The target is a CENP-V/GFA domain-containing protein from leotiomyceta.

Target sequence: MSEGGCFCGKVRYSISGEPVTTALCHCLDCRKISGSTYSTNMLVKEDDFKVLSGNAKTISKTADSNKTITSHFCGDCGSTMWRDGPTFPGLKILKVGTLDDVDALAKAKPTVELFAPTRVEWVNEIPGAAQKQTMS

Starting nanobody, numbered sequentially along the chain: QVQLVESGGGLVQAGDSLRLSCAASGRTESVFLMGWFRQAPGKERERVASINIVTGGTDYADSVKGRFTISRDNAKRTLYLQMNTLKPEDTAVYYCAALDTLFNEYWGQGTQVTVSS

Folding the sequences together gives this model.
């Protein structure tokens, strides 16, 4: 079992078990959500995910498939901690950088990079990771 | 590689029911999401229903909610689509699809469903 939360500590969560997969996403939405070159994500089973305290605020966007994706963030400090929606039913898309374990990112080497053609030119590919044009 | 083979299509009348099957074989252990898509002549392929085979979570297109049910028999490695109260608008080639943990997509050859008025 691992714990994480937002920058200010008001929203706390736990995860258990192994993630379904771990991915970088280079899409433009992930850039805006993270304020960074890409997002680092674990796809975790919803039954393995639990909010321990606090209430995340949400914002939703409708994807091209006419399906909503929802970001869960702290309304006080702004940290985005996970996303979910009908595209990946039964899963939470966890932002790995919000885990408390200082080694969480090192342990979560992504096996796939999504929206790879959008990767910022000065960012190298992860060796051995699958390179996908879109999300699928 | 994952191989998907659909069956169960055919010609039926409006109001009838039909059950599609998709047999999965090969290296299926890393597949976490499966679904049914359909494509009518002259239209884009659209998602009909999906199931997370790890958790059992499902999602349906609005046009089929309450009429179609997706399910999976893990022992037989078979995905099903139960289609009730069929309408002429449901006429399409139906495809089984799977997604693995490296986001590789696998598609079946499709099975024709024709619903006459």
């Amino acid at each position: 079992m691992s714990e994480g939360g937002c920058f200010c500590g008001k929203v706390r969560y736990s995860i258990s078990g192994e993630p379904v997969t771990t991915a970088l996403c280079h899409c433009l939405d992930c850039r805006k959500i993270s304020g960074s070159t890409y997002s680092t994500n674990m796809l975790v089973k919803e039954d393995d995910f639990k909010v321990l305290s606090g209430n995340a605020k949400t914002i939703s966007k409708t994807a091209d498939s006419n399906k909503t994706i929802t970001s869960h963030f702290c309304g006080d400090c702004g940290s985005t901690m996970w996303r979910d929606g009908p595209t990946f039913p039964g899963l939470k898309i966890l932002k790995v950088g919000t885990l408390d374990d200082v080694d969480a990112l090192a342990k979560a080497k992504p096996t796939v990079e999504l929206f790879a053609p959008t990767r910022v030119e000065w960012v190298n590919e992860i060796p051995g990771a699958a390179q996908k044009q879109t999300m699928s | 590689q994952v191989q998907l083979v659909e069956s169960g299509g055919g010609l039926v009348q409006a109001g009838d029911s039909l059950r599609l099957s998709c047999a999965a074989s090969g290296r299926t252990e890393s597949v976490f999401l499966m679904g049914w898509f359909r494509q009518a002549p002259g239209k884009e392929r659209e998602r009909v229903a999906s199931i997370n085979i790890v958790t059992g979570g499902t999602d349906y297109a609005d046009s089929v909610k309450g009429r179609f049910t997706i399910s999976r028999d893990n022992a037989k490695r078979t995905l099903y689509l139960q289609m009730n109260t069929l309408k002429p608008e449901d006429t399409a080639v139906y495809y089984c699809a799977a997604l693995d943990t490296l986001f590789n997509e696998y598609w079946g050859q499709g099975t024709q469903v024709t619903v006459s008025s």

All structures and binding effects described here are computed predictions, not measurements.

## Candidate 1

The starting binder, our first parent sequence, receives tyrosine in place of Phe32, serine for Val54, threonine for Leu99 and proline for Leu102. Phe32 nestles among target Val20, Leu43, Phe88 and Leu91, while the others touch target Lys45, Phe88 (faintly) and Thr111, respectively. Does this help binding, hinder it, or neither?

Prediction: a large hindrance.

No reliable binding arrangement emerges. A hydroxyl may suit Phe32's oily surroundings poorly, and proline may distort CDR3, but neither is tested alone.

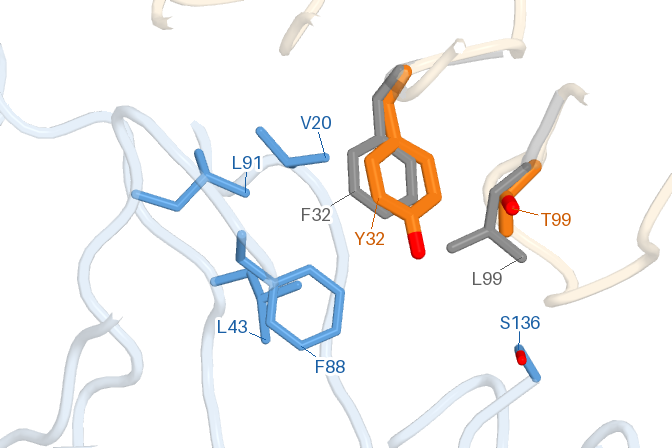
Binder Phe32Tyr and Leu99Thr are overlaid on the parent's pose near target Val20, Leu43, Phe88 and Leu91, with old side chains gray, new ones orange and target residues blue. Only one of the repeated predictions is pictured each time, with dashes for its possible hydrogen bonds; the text follows the consensus of the predictions, so the two can differ.

## Candidate 2

Now take methionine in place of Leu33, which touches target Pro89, and asparagine in place of Thr55, which touches target Lys45. Is this a poorer binder than the parent sequence?

Prediction: no, a better one.

Met33 reaches both Phe88 and Pro89 of the target, Asn55 hydrogen-bonds to the target's Gly90 backbone, and binder Asn52 gains contact with target Leu91. A closer fit around this loop may explain the gain. Both substitutions carry forward.

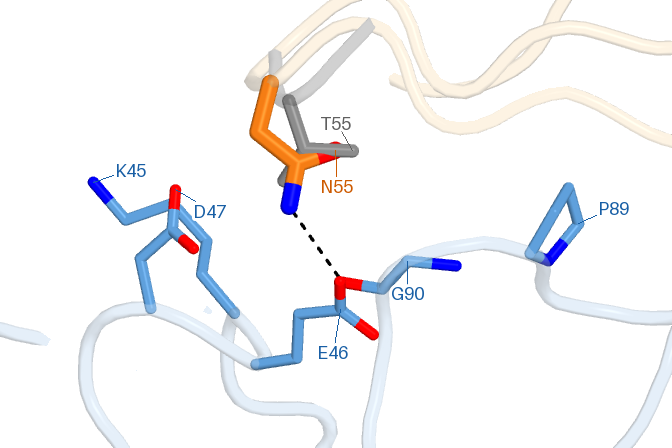
Binder Thr55Asn is shown with target Lys45, Pro89 and Gly90.

## Candidate 3

Threonine goes in place of Asn52, which hydrogen-bonds to the target's Pro89 backbone and touches its Leu91. Arginine replaces Glu105, which rests against target Ser136. Is the result stronger or weaker?

Prediction: a stronger binder.

Thr52 keeps both interactions, Arg105 only grazes Ser136, and binder Met33 loses Pro89. These contacts do not explain the improvement. Both substitutions join the parent sequence.

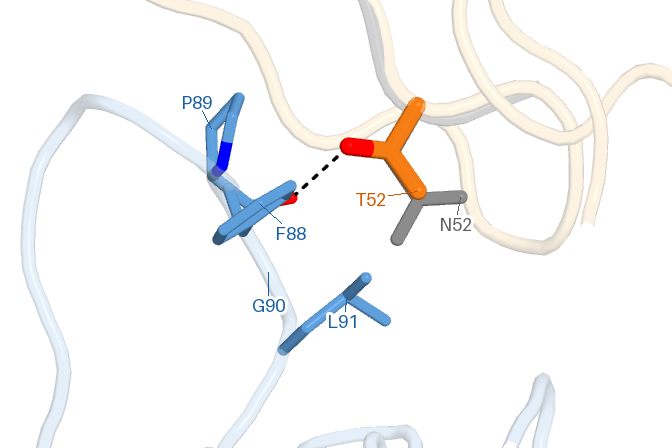
Binder Asn52Thr is shown with target Pro89 and Leu91.

## Candidate 4

Consider threonine in place of Asn55, the partner of the target's Gly90 backbone, and isoleucine in place of Thr101. Thr101 touches target Val20 and Thr21, bonding to the latter through its own backbone. How would you characterise the outcome?

Prediction: essentially unchanged binding.

Thr55 touches target Lys45 and Gly90 and bonds to the Pro89 backbone, perhaps trading one hydrogen bond for another. Ile101 keeps the bond to Thr21 but loses Val20. The parent stays.

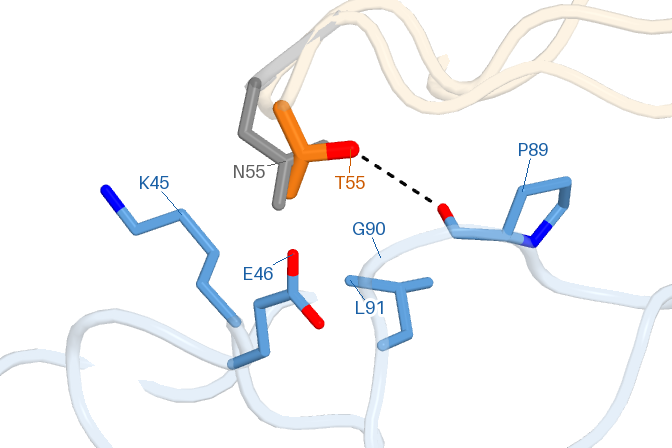
Binder Asn55Thr is shown with target Lys45, Pro89 and Gly90.

## Candidate 5

CDR3 receives phenylalanine in place of Leu102, tyrosine for Phe103, histidine for Asn104 and serine for Arg105. Leu102 touches target Thr111, and Phe103 sits among target Thr21, Phe88, Val112, Leu114, Lys132 and Met135. Asn104 hydrogen-bonds to that Lys132, and Arg105 brushes target Ser136. A help, a hindrance, or neither?

Prediction: a severe hindrance.

The binder docks differently. Phe102 meets target Phe115, Tyr103 shifts toward target Ile69 and Ile93, and His104 and Ser105 reach target Lys67. The rewritten loop apparently no longer suits its original site.

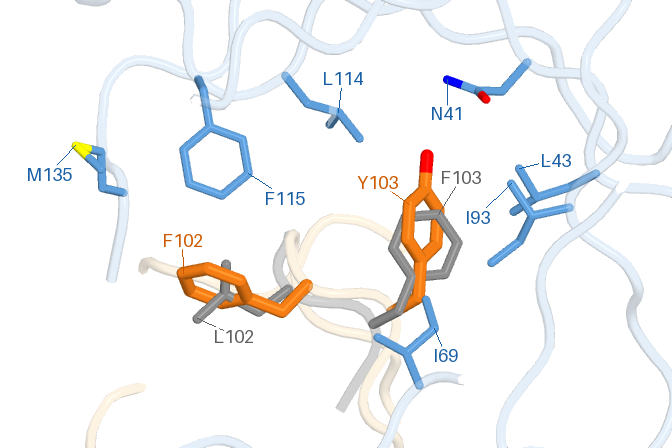
Binder Phe103Tyr and Leu102Phe are shown near target Ile69, Ile93, Leu114 and Phe115, with the parent overlaid on the new pose.

## Candidate 6

Here serine stands in place of Glu29, which has no lasting target contact, and isoleucine in place of Thr101, beside target Val20 and Thr21. Does this candidate bind more poorly?

Prediction: no, about equally.

Ser29 also stays clear of the target, and Ile101 preserves threonine's contacts. The hydrogen bond uses the binder's backbone, so the hydroxyl is probably dispensable. Neither substitution is kept.

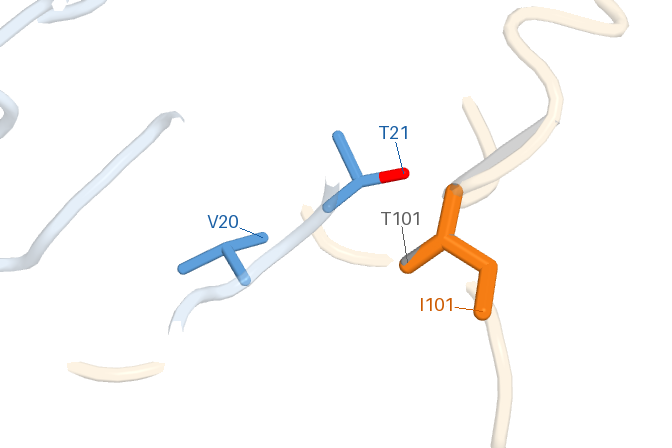
Binder Thr101Ile is shown with target Val20 and Thr21.

## Candidate 7

Next comes isoleucine in place of Val31, valine for Ser50, isoleucine for Thr101 and tyrosine for Leu102. Val31 has no steady partner, Ser50 grazes target Pro89, Thr101 meets target Val20 and Thr21, and Leu102 meets target Thr111. Stronger or weaker than the parent sequence?

Prediction: stronger.

Val50 settles against Pro89, and the binder's framework Arg47 gains hydrogen bonds to the backbone of target Pro86 and Thr87. Ile31 remains uninvolved, while Ile101 and Tyr102 keep the same partners. Valine's nonpolar fit to the proline ring is a plausible contributor, though it is not isolated. All four carry forward.

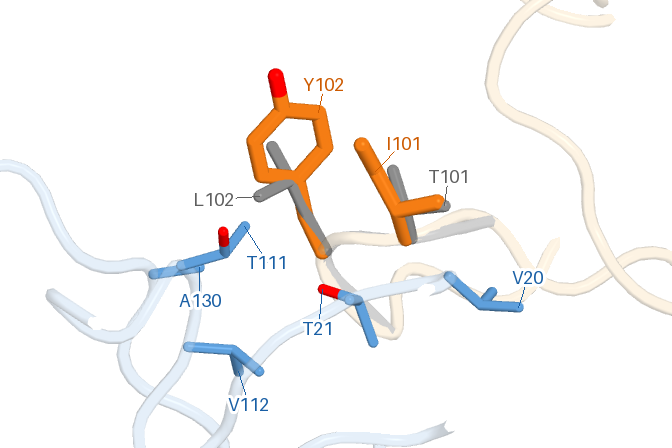
Binder Thr101Ile and Leu102Tyr are shown with target Val20, Thr21 and Thr111.

## Candidate 8

Put serine in place of Leu99, which lightly touches target Phe88, and arginine in place of Tyr102, which lies against target Thr111. What happens to binding?

Prediction: it is impaired.

Ser99 has no steady partner. Arg102 keeps Thr111, adds target Ala130 and hydrogen-bonds to the target's Gly128 backbone, so extra contacts do not guarantee a gain. Leu99 may help support CDR3, or charge may be unwelcome at 102. The parent is retained.

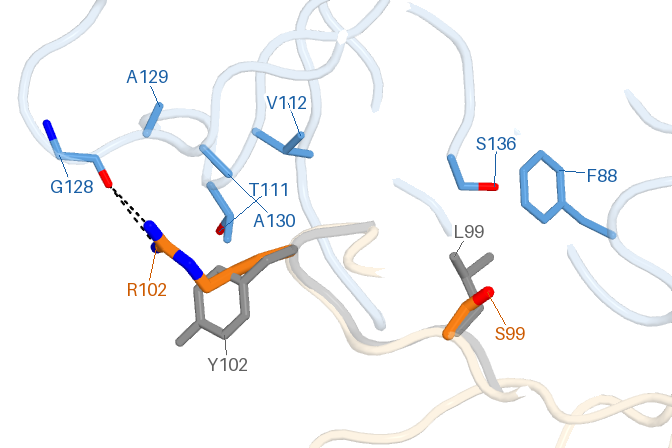
Binder Tyr102Arg and Leu99Ser are shown with target Phe88, Thr111, Gly128 and Ala130.

## Candidate 9

Try histidine in place of Tyr102, beside target Thr111, and aspartate in place of Phe103, enclosed by target Phe88, Val112, Leu114, Lys132 and Met135. What is your verdict: help, hindrance, or neither?

Prediction: a major hindrance.

The binder finds no dependable placement. Burying a small, charged side chain in a largely hydrophobic pocket is probably costly, although His102 may contribute. The parent stands.

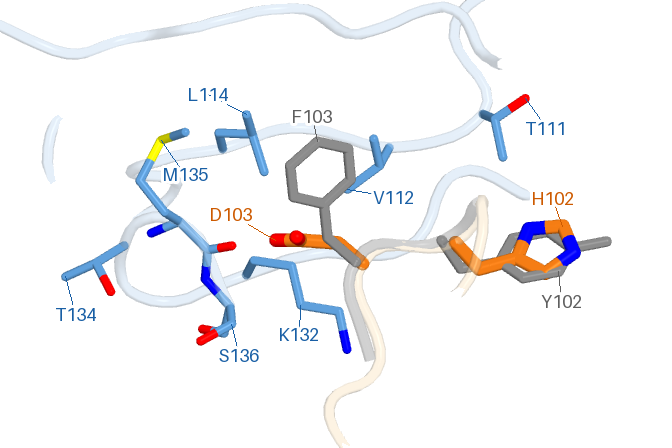
Binder Phe103Asp and Tyr102His are overlaid on the parent's pose near target Thr111, Val112, Leu114 and Met135.

## Candidate 10

Methionine goes in place of Asp59, which forms a salt bridge with target Lys67 and touches target Pro86 and Pro89. Aspartate replaces Tyr102, next to target Thr111. Is this a poorer binder?

Prediction: yes, a poorer one.

Met59 keeps the prolines but cannot form the salt bridge, and binder Arg47 loses its bonds to the target backbone. Asp102 trades Thr111 for target Ala130. Asp59 may normally offset the neighbouring positive charges of Arg47 and Lys67. Both substitutions are dropped.

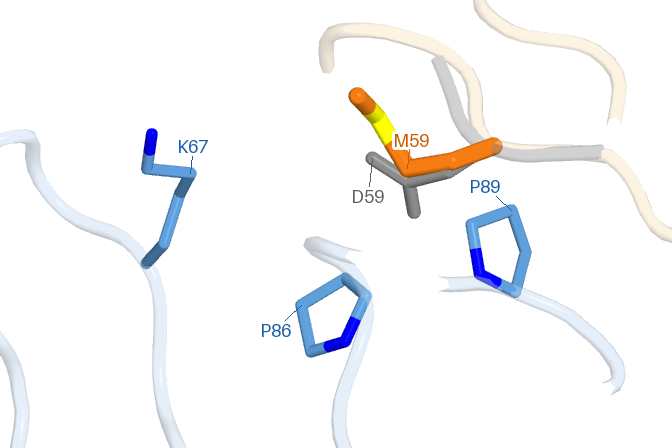
Binder Asp59Met is shown with target Lys67, Pro86 and Pro89.

## Candidate 11

Take tyrosine in place of Phe32, among target Val20, Leu43, Phe88 and Leu91, and glycine in place of Phe103, in the pocket lined by target Val112, Leu114 and Met135. Which fits better, stronger or weaker?

Prediction: far weaker.

No convincing complex forms. Glycine would leave one hydrophobic site empty while tyrosine brings a polar group to the other, and either could be responsible. The parent continues.

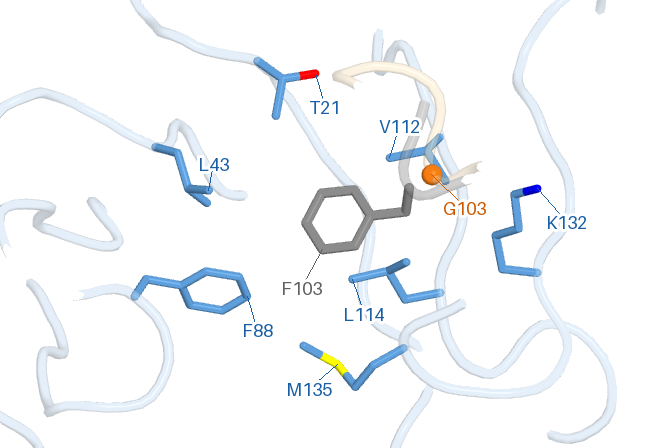
Binder Phe103Gly is overlaid on the parent's pose among target Phe88, Val112, Leu114 and Met135.

## Candidate 12

Valine stands in place of Thr52, which bonds to the target's Pro89 backbone and touches its Leu91. Threonine replaces Asn55, which bonds to the target's Gly90 backbone. How does binding respond?

Prediction: it is about the same.

Val52 gives up the hydrogen bond but touches target Phe88, Pro89 and Leu91, while Thr55 bonds to the Pro89 backbone. Nonpolar contact and the relocated bond may compensate. The parent is unchanged.

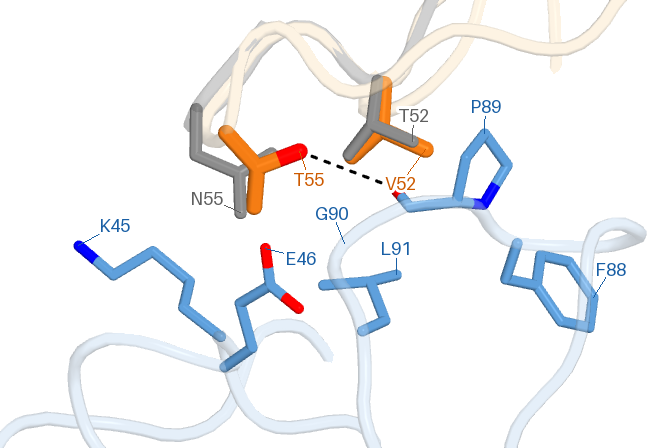
Binder Asn55Thr and Thr52Val are shown with target Phe88, Pro89, Gly90 and Leu91.

## Candidate 13

Threonine in place of Asn55, at the target's Gly90 backbone, now accompanies valine in place of Ile101, at target Val20 and Thr21. Would you call this a help or a hindrance?

Prediction: neither, really.

Val101 preserves isoleucine's contacts. Thr55 touches target Lys45 and Gly90 without a hydrogen bond, suggesting that this bond matters little and that Met33 may account for more of candidate 2's gain. The parent stays.

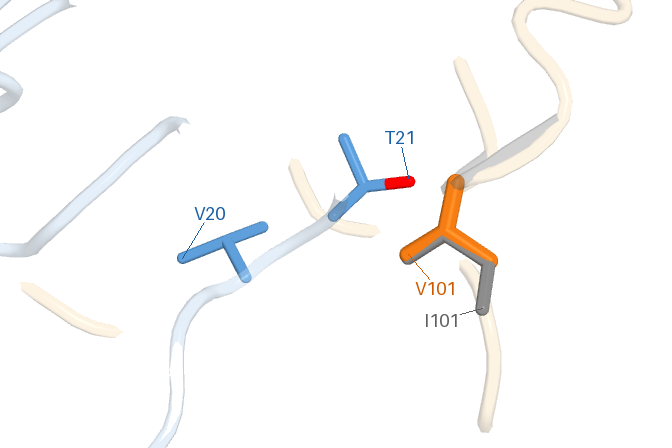
Binder Ile101Val is shown with target Val20 and Thr21.

## Candidate 14

Consider phenylalanine in place of Asp59, asparagine for Ile101, tryptophan for Phe103 and serine for Arg105. Asp59 pairs with target Lys67, Ile101 meets target Val20 and Thr21, Phe103 fills the pocket at target Val112 and Leu114, and Arg105 skims target Ser136. Is binding poorer?

Prediction: yes, much poorer.

The salt bridge disappears, Asn101 loses Val20, and Ser105 has no steady partner. Trp103 additionally reaches target Thr21 and Leu43, but binder Phe32 loses target Phe88. The larger ring may crowd the interface, compounding the lost charge pair. Nothing carries forward.

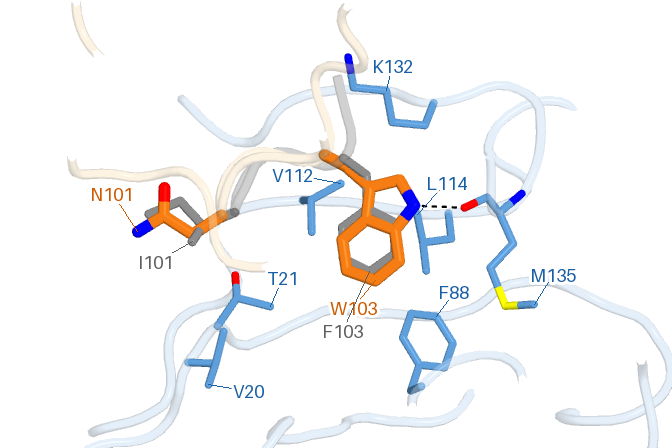
Binder Phe103Trp and Ile101Asn are shown with target Val20, Thr21, Phe88, Val112 and Leu114.

## Candidate 15

Serine goes in place of Asn55, tyrosine replaces Leu99, phenylalanine replaces Ile101 and histidine replaces Arg105. On the target, Asn55 bonds to Gly90, Ile101 meets Val20 and Thr21, and Leu99 and Arg105 brush Phe88 and Ser136, respectively. A stronger binder or a weaker one?

Prediction: a weaker one.

Ser55 touches Gly90 without bonding, Tyr99 has no lasting contact, Phe101 keeps the same partners, and His105 rests against Ser136. The contacts leave the cause unclear, though every candidate replacing Leu99 fares worse. The parent is retained.

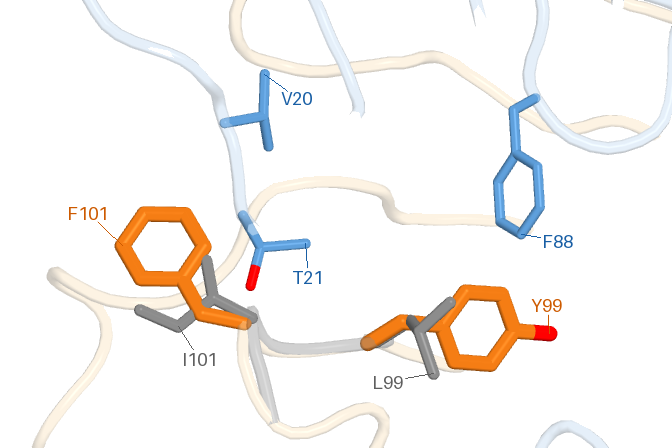
Binder Ile101Phe and Leu99Tyr are shown with target Val20, Thr21 and Phe88.

## What the target wants

The best design is candidate 7, which also inherits the substitutions of candidates 2 and 3 and is predicted to bind far better than the start.

Final sequence: QVQLVESGGGLVQAGDSLRLSCAASGRTESIFMMGWFRQAPGKERERVAVITIVNGGTDYADSVKGRFTISRDNAKRTLYLQMNTLKPEDTAVYYCAALDIYFNRYWGQGTQVTVSS

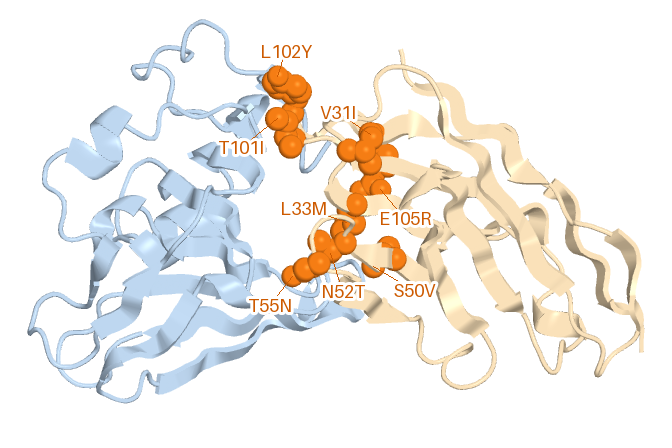
The final complex shows the target in pale blue, the binder in pale orange, and side chains that differ from the start as orange spheres.

The predictions favor phenylalanine at binder positions 32 and 103, filling hydrophobic sites on either side of target Phe88. Around the target's loop from Pro86 to Gly90, they favor nonpolar Met33 and Val50, Arg47 bonding to the backbone, and acidic Asp59 facing target Lys67. Binder Tyr102 covers target Thr111, and Asn104 hydrogen-bonds to target Lys132.

Some binder positions appear flexible: threonine or valine at 52, asparagine or threonine at 55, and a beta-branched residue at 101, whose backbone bonds to target Thr21.

The predictions argue against replacing either phenylalanine, removing the charge at 59, placing a charge at 102, or disturbing Leu99. Because every candidate combines substitutions, these preferences remain inferences.